Tuning a minibinder against a Brassicaceae acyl-coenzyme A thioesterase 13

The binder covers an exposed strand edge and the neighboring helices on acyl-coenzyme A thioesterase 13 from Brassicaceae. Nothing here is measured: all structures and outcomes are computed predictions.

Target: MEDSTILNTTTYLEALAQGNGLSEIEVLILQGLELIHVGKGIIRCKLLVTDRVAGDDGTWHAGAITAVMDAIGAASVYSTGDGLHSSVDLNASFYSAAKIHEKVEVEARVKGTNGRLKSSMIEIRRERDGELIATGRLWMAPLVLKAKHTASSNLSKL

Starting binder: DALIINLEFPPLPGRPARSYTIRVRDSADGDPEIFDVTVTGRIESPDGTTDRTRDMRLTAAQVRALILSLA

In silico complex, binder last:
């Protein structure tokens, strides 16, 4: 069952990379994603910063970076095999800009739990020199069977 | 329960420190297509700290647009 979870996570991420995401924002921010590693509670991948996700100053929009952290962090939680979760809290800090045509490496790693919540830590670094672009922490809650009443309306499930 | 997004921009040359907190909650009146959203912005300058808060009622698409417009 660990193998099938890793396969399912890989299949999902490959679909996002090809523009077959669940939402327009996922397609916008993740098309062209290159998988490096998919393991239990860990995702490593690369993204090329394109003009589609950059602002007028030629740098990667913080909003797009935030959306990447949510998507890849959620995939790392899914890769644990503990079922579907929805995002409840995302904390992001932005240290350096990444420019159009730069590649970045994104690593999301599940770092533990607090009660029913899971935490994924995300680091984004420029591929060329390893400079820290941004960090994030994503907290996710299990999706309950009656999530249609409230919890399933979280942003990560839009 | 709410989704909370905290974005921090530490100071850089020519750019003051700033941060945003976005709280997205299910609508208080139960409408499943609407979210109650609060955005708090903070700018830290040498002259002091400025805080601003806005409350909005947004669809999911509008929340995504809001997030993409920050920074």
């Amino acid at each position: 069952m660990e193998d099938s979870t890793i396969l399912n996570t890989t299949t999902y991420l490959e679909a996002l990379a090809q523009g077959n995401g669940l939402s327009e924002i996922e397609v916008l921010i993740l098309q062209g994603l290159e998988l490096i590693h998919v393991g239990k509670g860990i995702i490593r991948c690369k993204l090329l910063v394109t003009d589609r996700v950059a602002g007028d100053d030629g740098t990667w929009h913080a909003g797009a970076i935030t959306a990447v952290m949510d998507a890849i962090g959620a995939a790392s939680v899914y890769s644990t095999g503990d079922g579907l979760h929805s995002s409840v809290d995302l904390n992001a800090s932005f240290y350096s800009a990444a420019k159009i045509h730069e590649k970045v490496e994104v690593e999301a790693r599940v770092k533990g739990t607090n009660g029913r919540l899971k935490s994924s830590m995300i680091e984004i670094r420029r591929e060329r020199d390893g400079e820290l672009i941004a960090t994030g922490r994503l907290w996710m809650a299990p999706l309950v069977l009656k999530a249609k009443h409230t919890a399933s309306s979280n942003l990560s499930k839009l | 329960d709410a989704l909370i997004i905290n974005l921090e921009f530490p100071p850089l040359p020519g750019r003051p420190a700033r941060s945003y907190t976005i709280r997205v909650r299910d609508s208080a009146d139960g409408d499943p297509e609407i979210f109650d959203v609060t955005v708090t912005g903070r700018i830290e300058s040498p002259d002091g700290t400025t805080d601003r808060t806005r409350d909005m009622r947004l669809t999911a698409a509008q929340v995504r647009a809001l997030i993409l417009s920050l920074a």

The binder's first strand pairs with target residues V88 to F94, while its helix lies against target I25 and L158. Mutations are always in the binder, and each step is compared with the reference, the best design so far.

Step 1, N6G, ranks far worse. Binder N6 forms backbone hydrogen bonds with target L90 and A92 and also bonds to target N91. With glycine, no reliable binding arrangement emerges. Glycine keeps the backbone groups, so the likely costs are the missing side chain and a floppier strand.

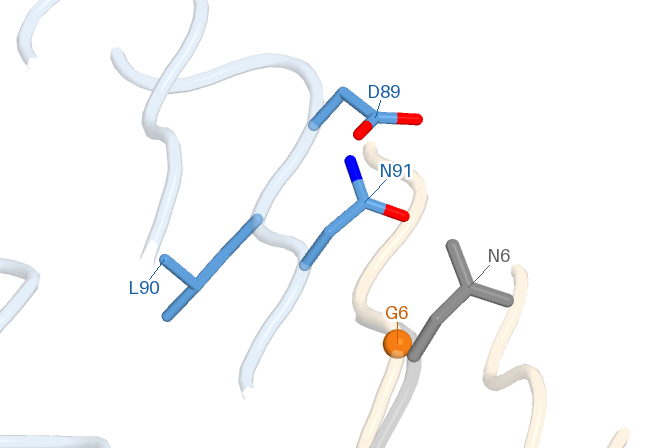
N6G overlaid on the earlier pose near target D89, L90 and N91, with the old side chain gray, the new one orange and target residues blue. In every panel, a dashed line is a polar contact in that particular model; the text follows the consensus of the predictions, so the two can differ.

In step 2, L70F is predicted to weaken binding greatly, leaving the binder's placement uncertain. The leucine only grazes target A62 and G63, so its contacts do not explain the drop.

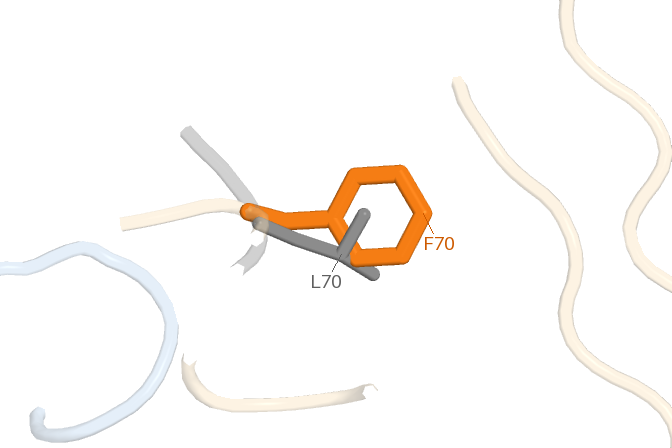
L70F overlaid on the earlier pose, with no target residue close enough to draw.

Step 3 combines I4H/E8N/L70Q and ranks far better. Binder H4 keeps the strand pairing and adds a hydrogen bond to target D89. N8 holds the glutamate's contacts and gains bonds to target N91 and the A92 backbone, although binder N6 loses its bond to N91. Q70 bonds through its backbone to target H61 and G63. Polar partners plausibly suit the strand's aspartate and asparagine, but no single mutation can take the credit. All three enter the reference.

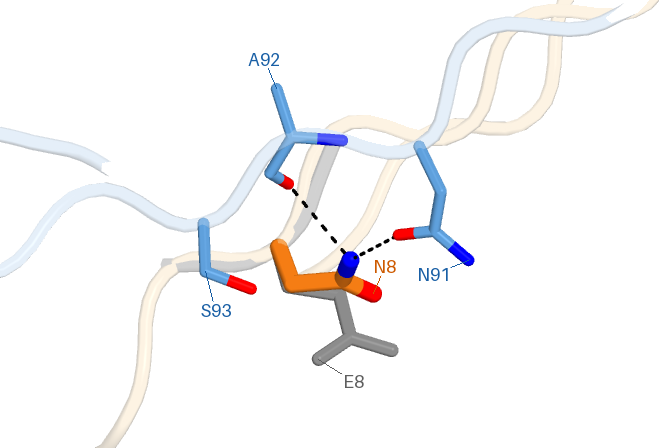
E8N beside target N91, A92 and S93.

N8H/A71G, in step 4, ranks worse. Histidine preserves the strand pairing but lacks asparagine's extra bonds to target N91 and A92. Binder H4 also loses its bond to target D89, while N6 regains one to N91. Position 71 stays marginal, so the disturbed polar network is a possible cause, though glycine's flexibility could contribute.

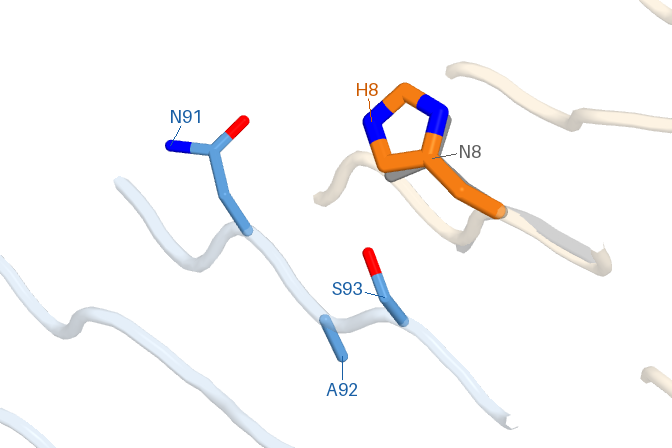
N8H beside target N91, A92 and S93.

Predicted binding also weakens with N6R/N8H/R64F in step 5. Binder R6 gains a salt bridge to target D89, but H4 loses its bond there and H8 lacks the extra bond to target A92. F64 keeps contact with target I25 and reaches A67, yet gives up the arginine's hold on target L158. The new salt bridge apparently cannot offset the losses.

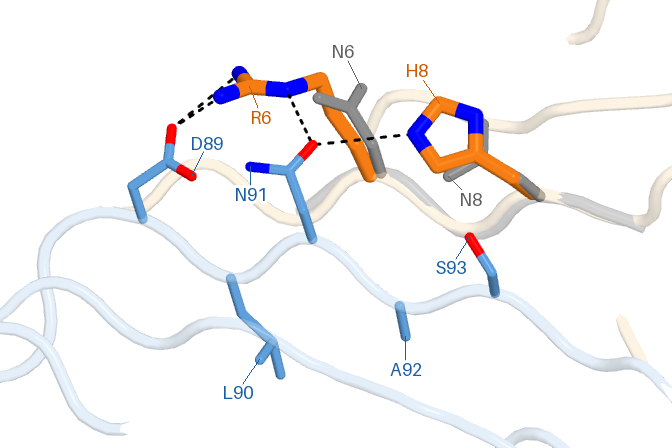
N8H and N6R along target D89 to S93.

Step 6, I5R/A60G, ranks far worse and yields no dependable pose. Binder I5 lightly touches target T66 and L90, and A60 rests against target L158. A charge beside the leucine, or a helix-loosening glycine, could be responsible.

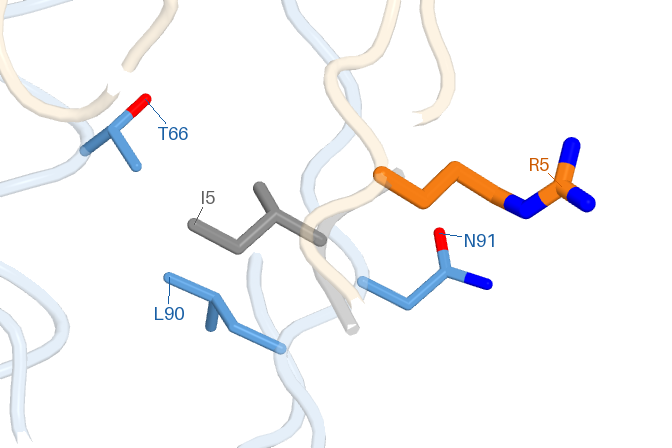
I5R overlaid on the earlier pose near target T66, L90 and N91.

With F9K/P10Q in step 7, predicted binding is much weaker. Binder F9 lies against target A62 and F94, and P10 against target Y95. The variant has no trustworthy placement, plausibly because flexible polar side chains cover this nonpolar, aromatic patch poorly.

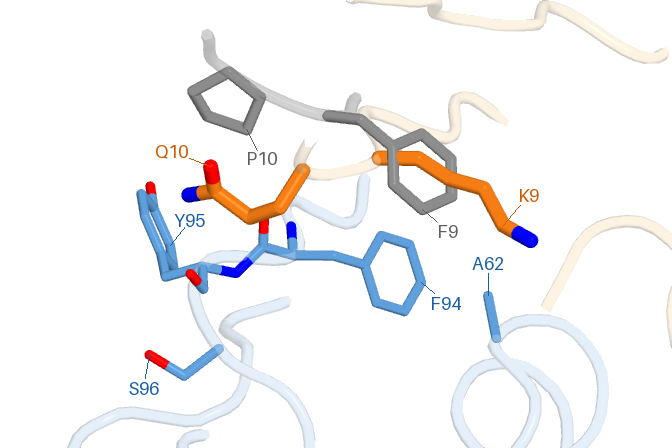
F9K and P10Q overlaid on the earlier pose near target A62, F94, Y95 and S96.

Step 8 tries L7S/F9I/R15Y, which ranks far worse. In the reference, binder L7 and F9 flank target F94 while R15 bonds to its backbone. The variant sits differently: S7 and Y15 make no lasting contact, and I9 merely brushes target S23 and I25. Losing this whole cluster probably unseats the strand.

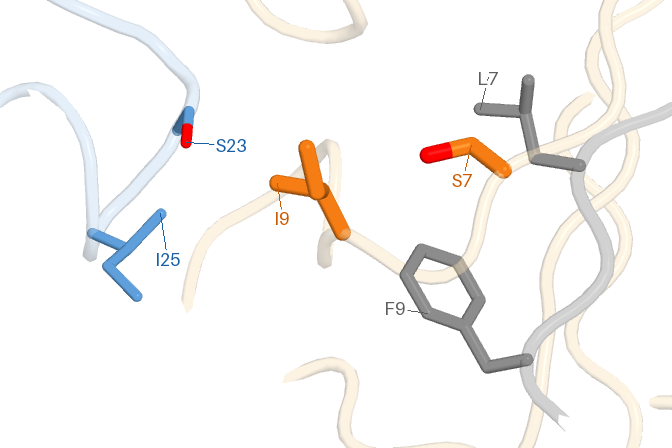
F9I and L7S near target S23 and I25, with the old binder overlaid on the new pose.

L3Q/G30E/L68G, step 9, is predicted to weaken binding sharply, with no clear pose. Binder L3 nestles against target S87, V88 and S153, and L68 against target I25, whereas G30 has no stable partner. Removing nonpolar contacts at two separate places is a likely cause, though G30E might also disturb its loop.

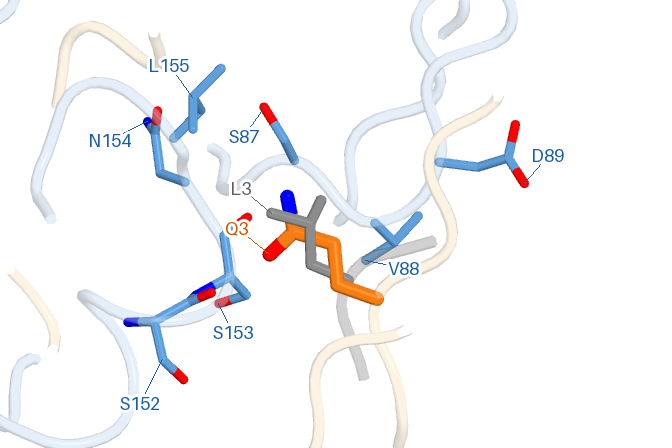
L3Q overlaid on the earlier pose near target S87 to D89 and S152 to L155.

Step 10, F9D/L68I, ranks far worse, and the model cannot place it reliably. Aspartate puts a charge where the ring met target A62 and F94. That looks the harsher change, but isoleucine's branching could also upset binder L68's contacts with target I25 and H61.

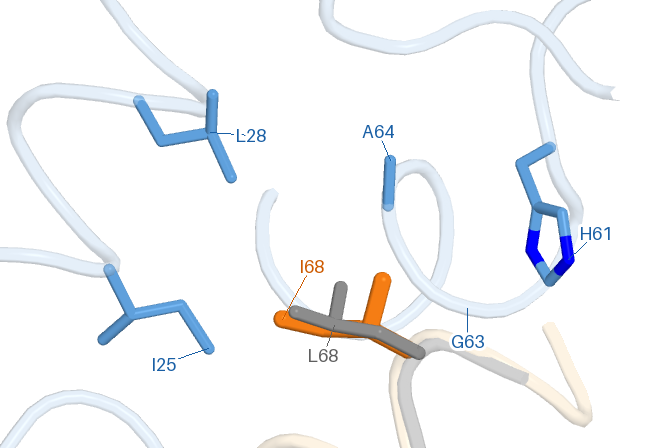
L68I overlaid on the earlier pose near target I25, L28, H61, G63 and A64.

In step 11, I5V leaves the ranking about level, and the reference stays. Valine still grazes target L90 but no longer T66, suggesting that the isoleucine contributes little. Binder Q70's backbone bonds also disappear without evident cost.

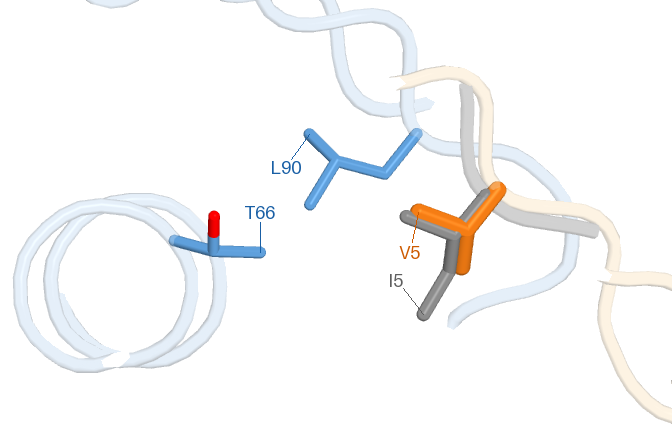
I5V beside target T66 and L90.

I5F ranks far worse in step 12. The ring makes fuller contact with target T66 and L90, and the hydrogen bond to target D89 passes from binder H4 to N6. These contacts do not account for so large a fall.

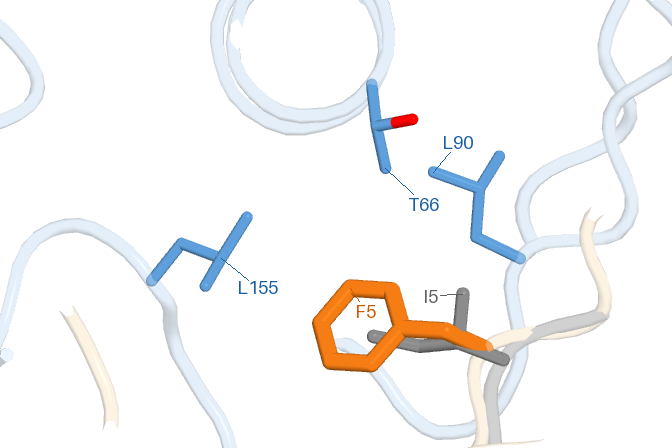
I5F beside target T66, L90 and L155.

Step 13, F9D/R64D/L68I, is predicted to weaken binding heavily and gives no credible pose. On top of the step 10 pair, it replaces an arginine that touches target I25 and bonds to the L158 backbone. Aspartate is short and cannot donate that bond, but the pair already fares badly without it, so its own effect is unknown.

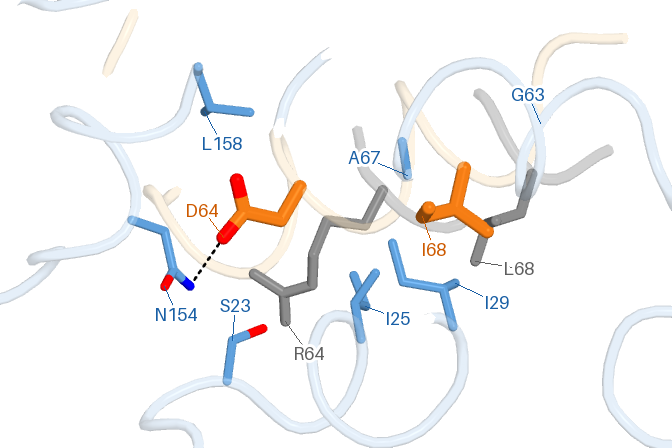
L68I and R64D near target I25, G63, A67 and L158.

Q70N/A71L ranks better in step 14, and both mutations join the reference. Binder N70 only skims target H61, without the glutamine's backbone bonds, and L71 has no persistent contact. The gain is not explained by these contacts.

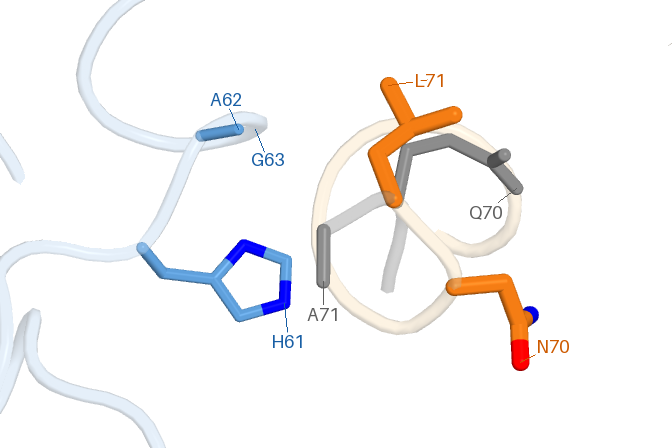
Q70N and A71L near target H61, A62 and G63.

In step 15, I5W is predicted to strengthen binding greatly and is carried forward. The isoleucine in this reference touches only target L155. Tryptophan also reaches target G63, T66, A67 and L90, and hydrogen-bonds to target D70. The pose shifts: binder N6 gains bonds to target D89 and N91, while L3 and H4 let go of target V88. Size alone seems insufficient, given I5F. The indole's NH, which phenylalanine lacks, may make the difference, although I5F is tested on an earlier reference.

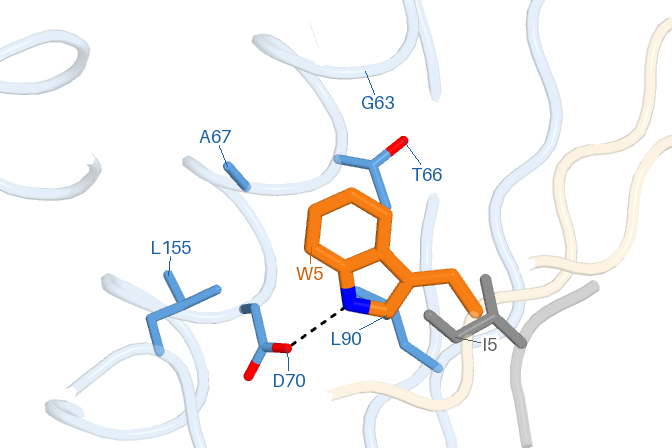
I5W among target G63, T66, A67, D70, L90 and L155.

Step 16, P10N, ranks far worse. Asparagine keeps contact with target Y95 and even adds hydrogen bonds to the target F94 backbone. However, binder W5 loses target L155, L7 trades target A62 for T66, and N8 leaves target S93. Proline's rigidity may help seat the strand in a way that extra bonds cannot replace.

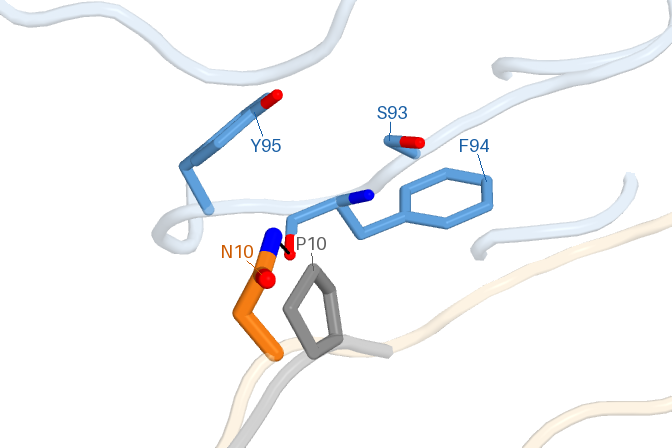
P10N beside target S93, F94 and Y95.

For D1Q/W5D/N8V in step 17, predicted binding is far weaker and the pose is unresolved. Binder D1 has no regular partner, but W5D removes the broad ring and brings a negative charge near target D70. Valine also cannot make a side-chain bond to target A92 as N8 does. Either loss could matter.

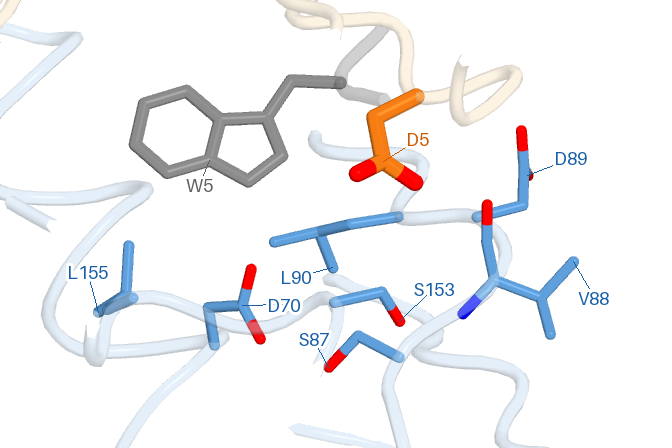
W5D overlaid on the earlier pose near target D70, S87 to L90, S153 and L155.

The best design overall comes from step 15 and carries I4H/I5W/E8N/L70N/A71L. It ranks far better than the start, with a confidently predicted interface.

Final binder: DALHWNLNFPPLPGRPARSYTIRVRDSADGDPEIFDVTVTGRIESPDGTTDRTRDMRLTAAQVRALILSNL

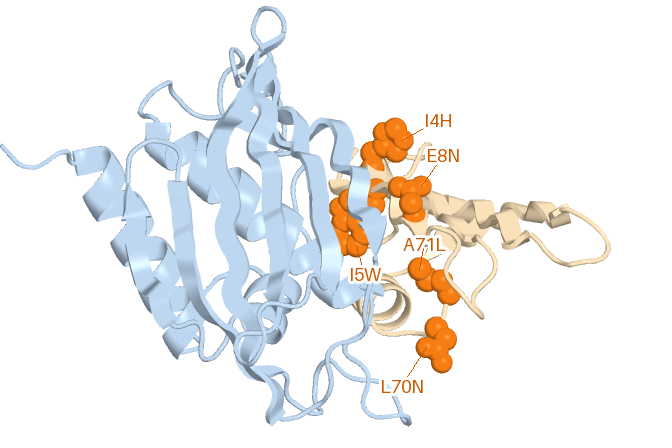
The final complex, with the target pale blue, the binder pale orange and side chains that differ from the start as orange spheres.

For this target, the predictions favor a binder strand paired with target L90, A92 and F94. On one face they favor polar side chains, here binder H4, N6 and N8, alongside target D89, N91 and S93. On the other they favor tryptophan at binder position 5, covering target T66, A67 and L90 while bonding to target D70. Nonpolar L7 and F9 then flank target F94, and a rigid P10 meets target Y95. Binder L3, R64 and L68 extend the interface over target L155, L158, I25 and L28, though these positions are only tested in combinations.

The predictions disfavor glycine at binder position 6, phenylalanine at 5 or 70, and asparagine at 10. Variants with a charge at 5 or 9 also rank far worse, always alongside other mutations. An added hydrogen bond or closer packing does not by itself ensure stronger predicted binding.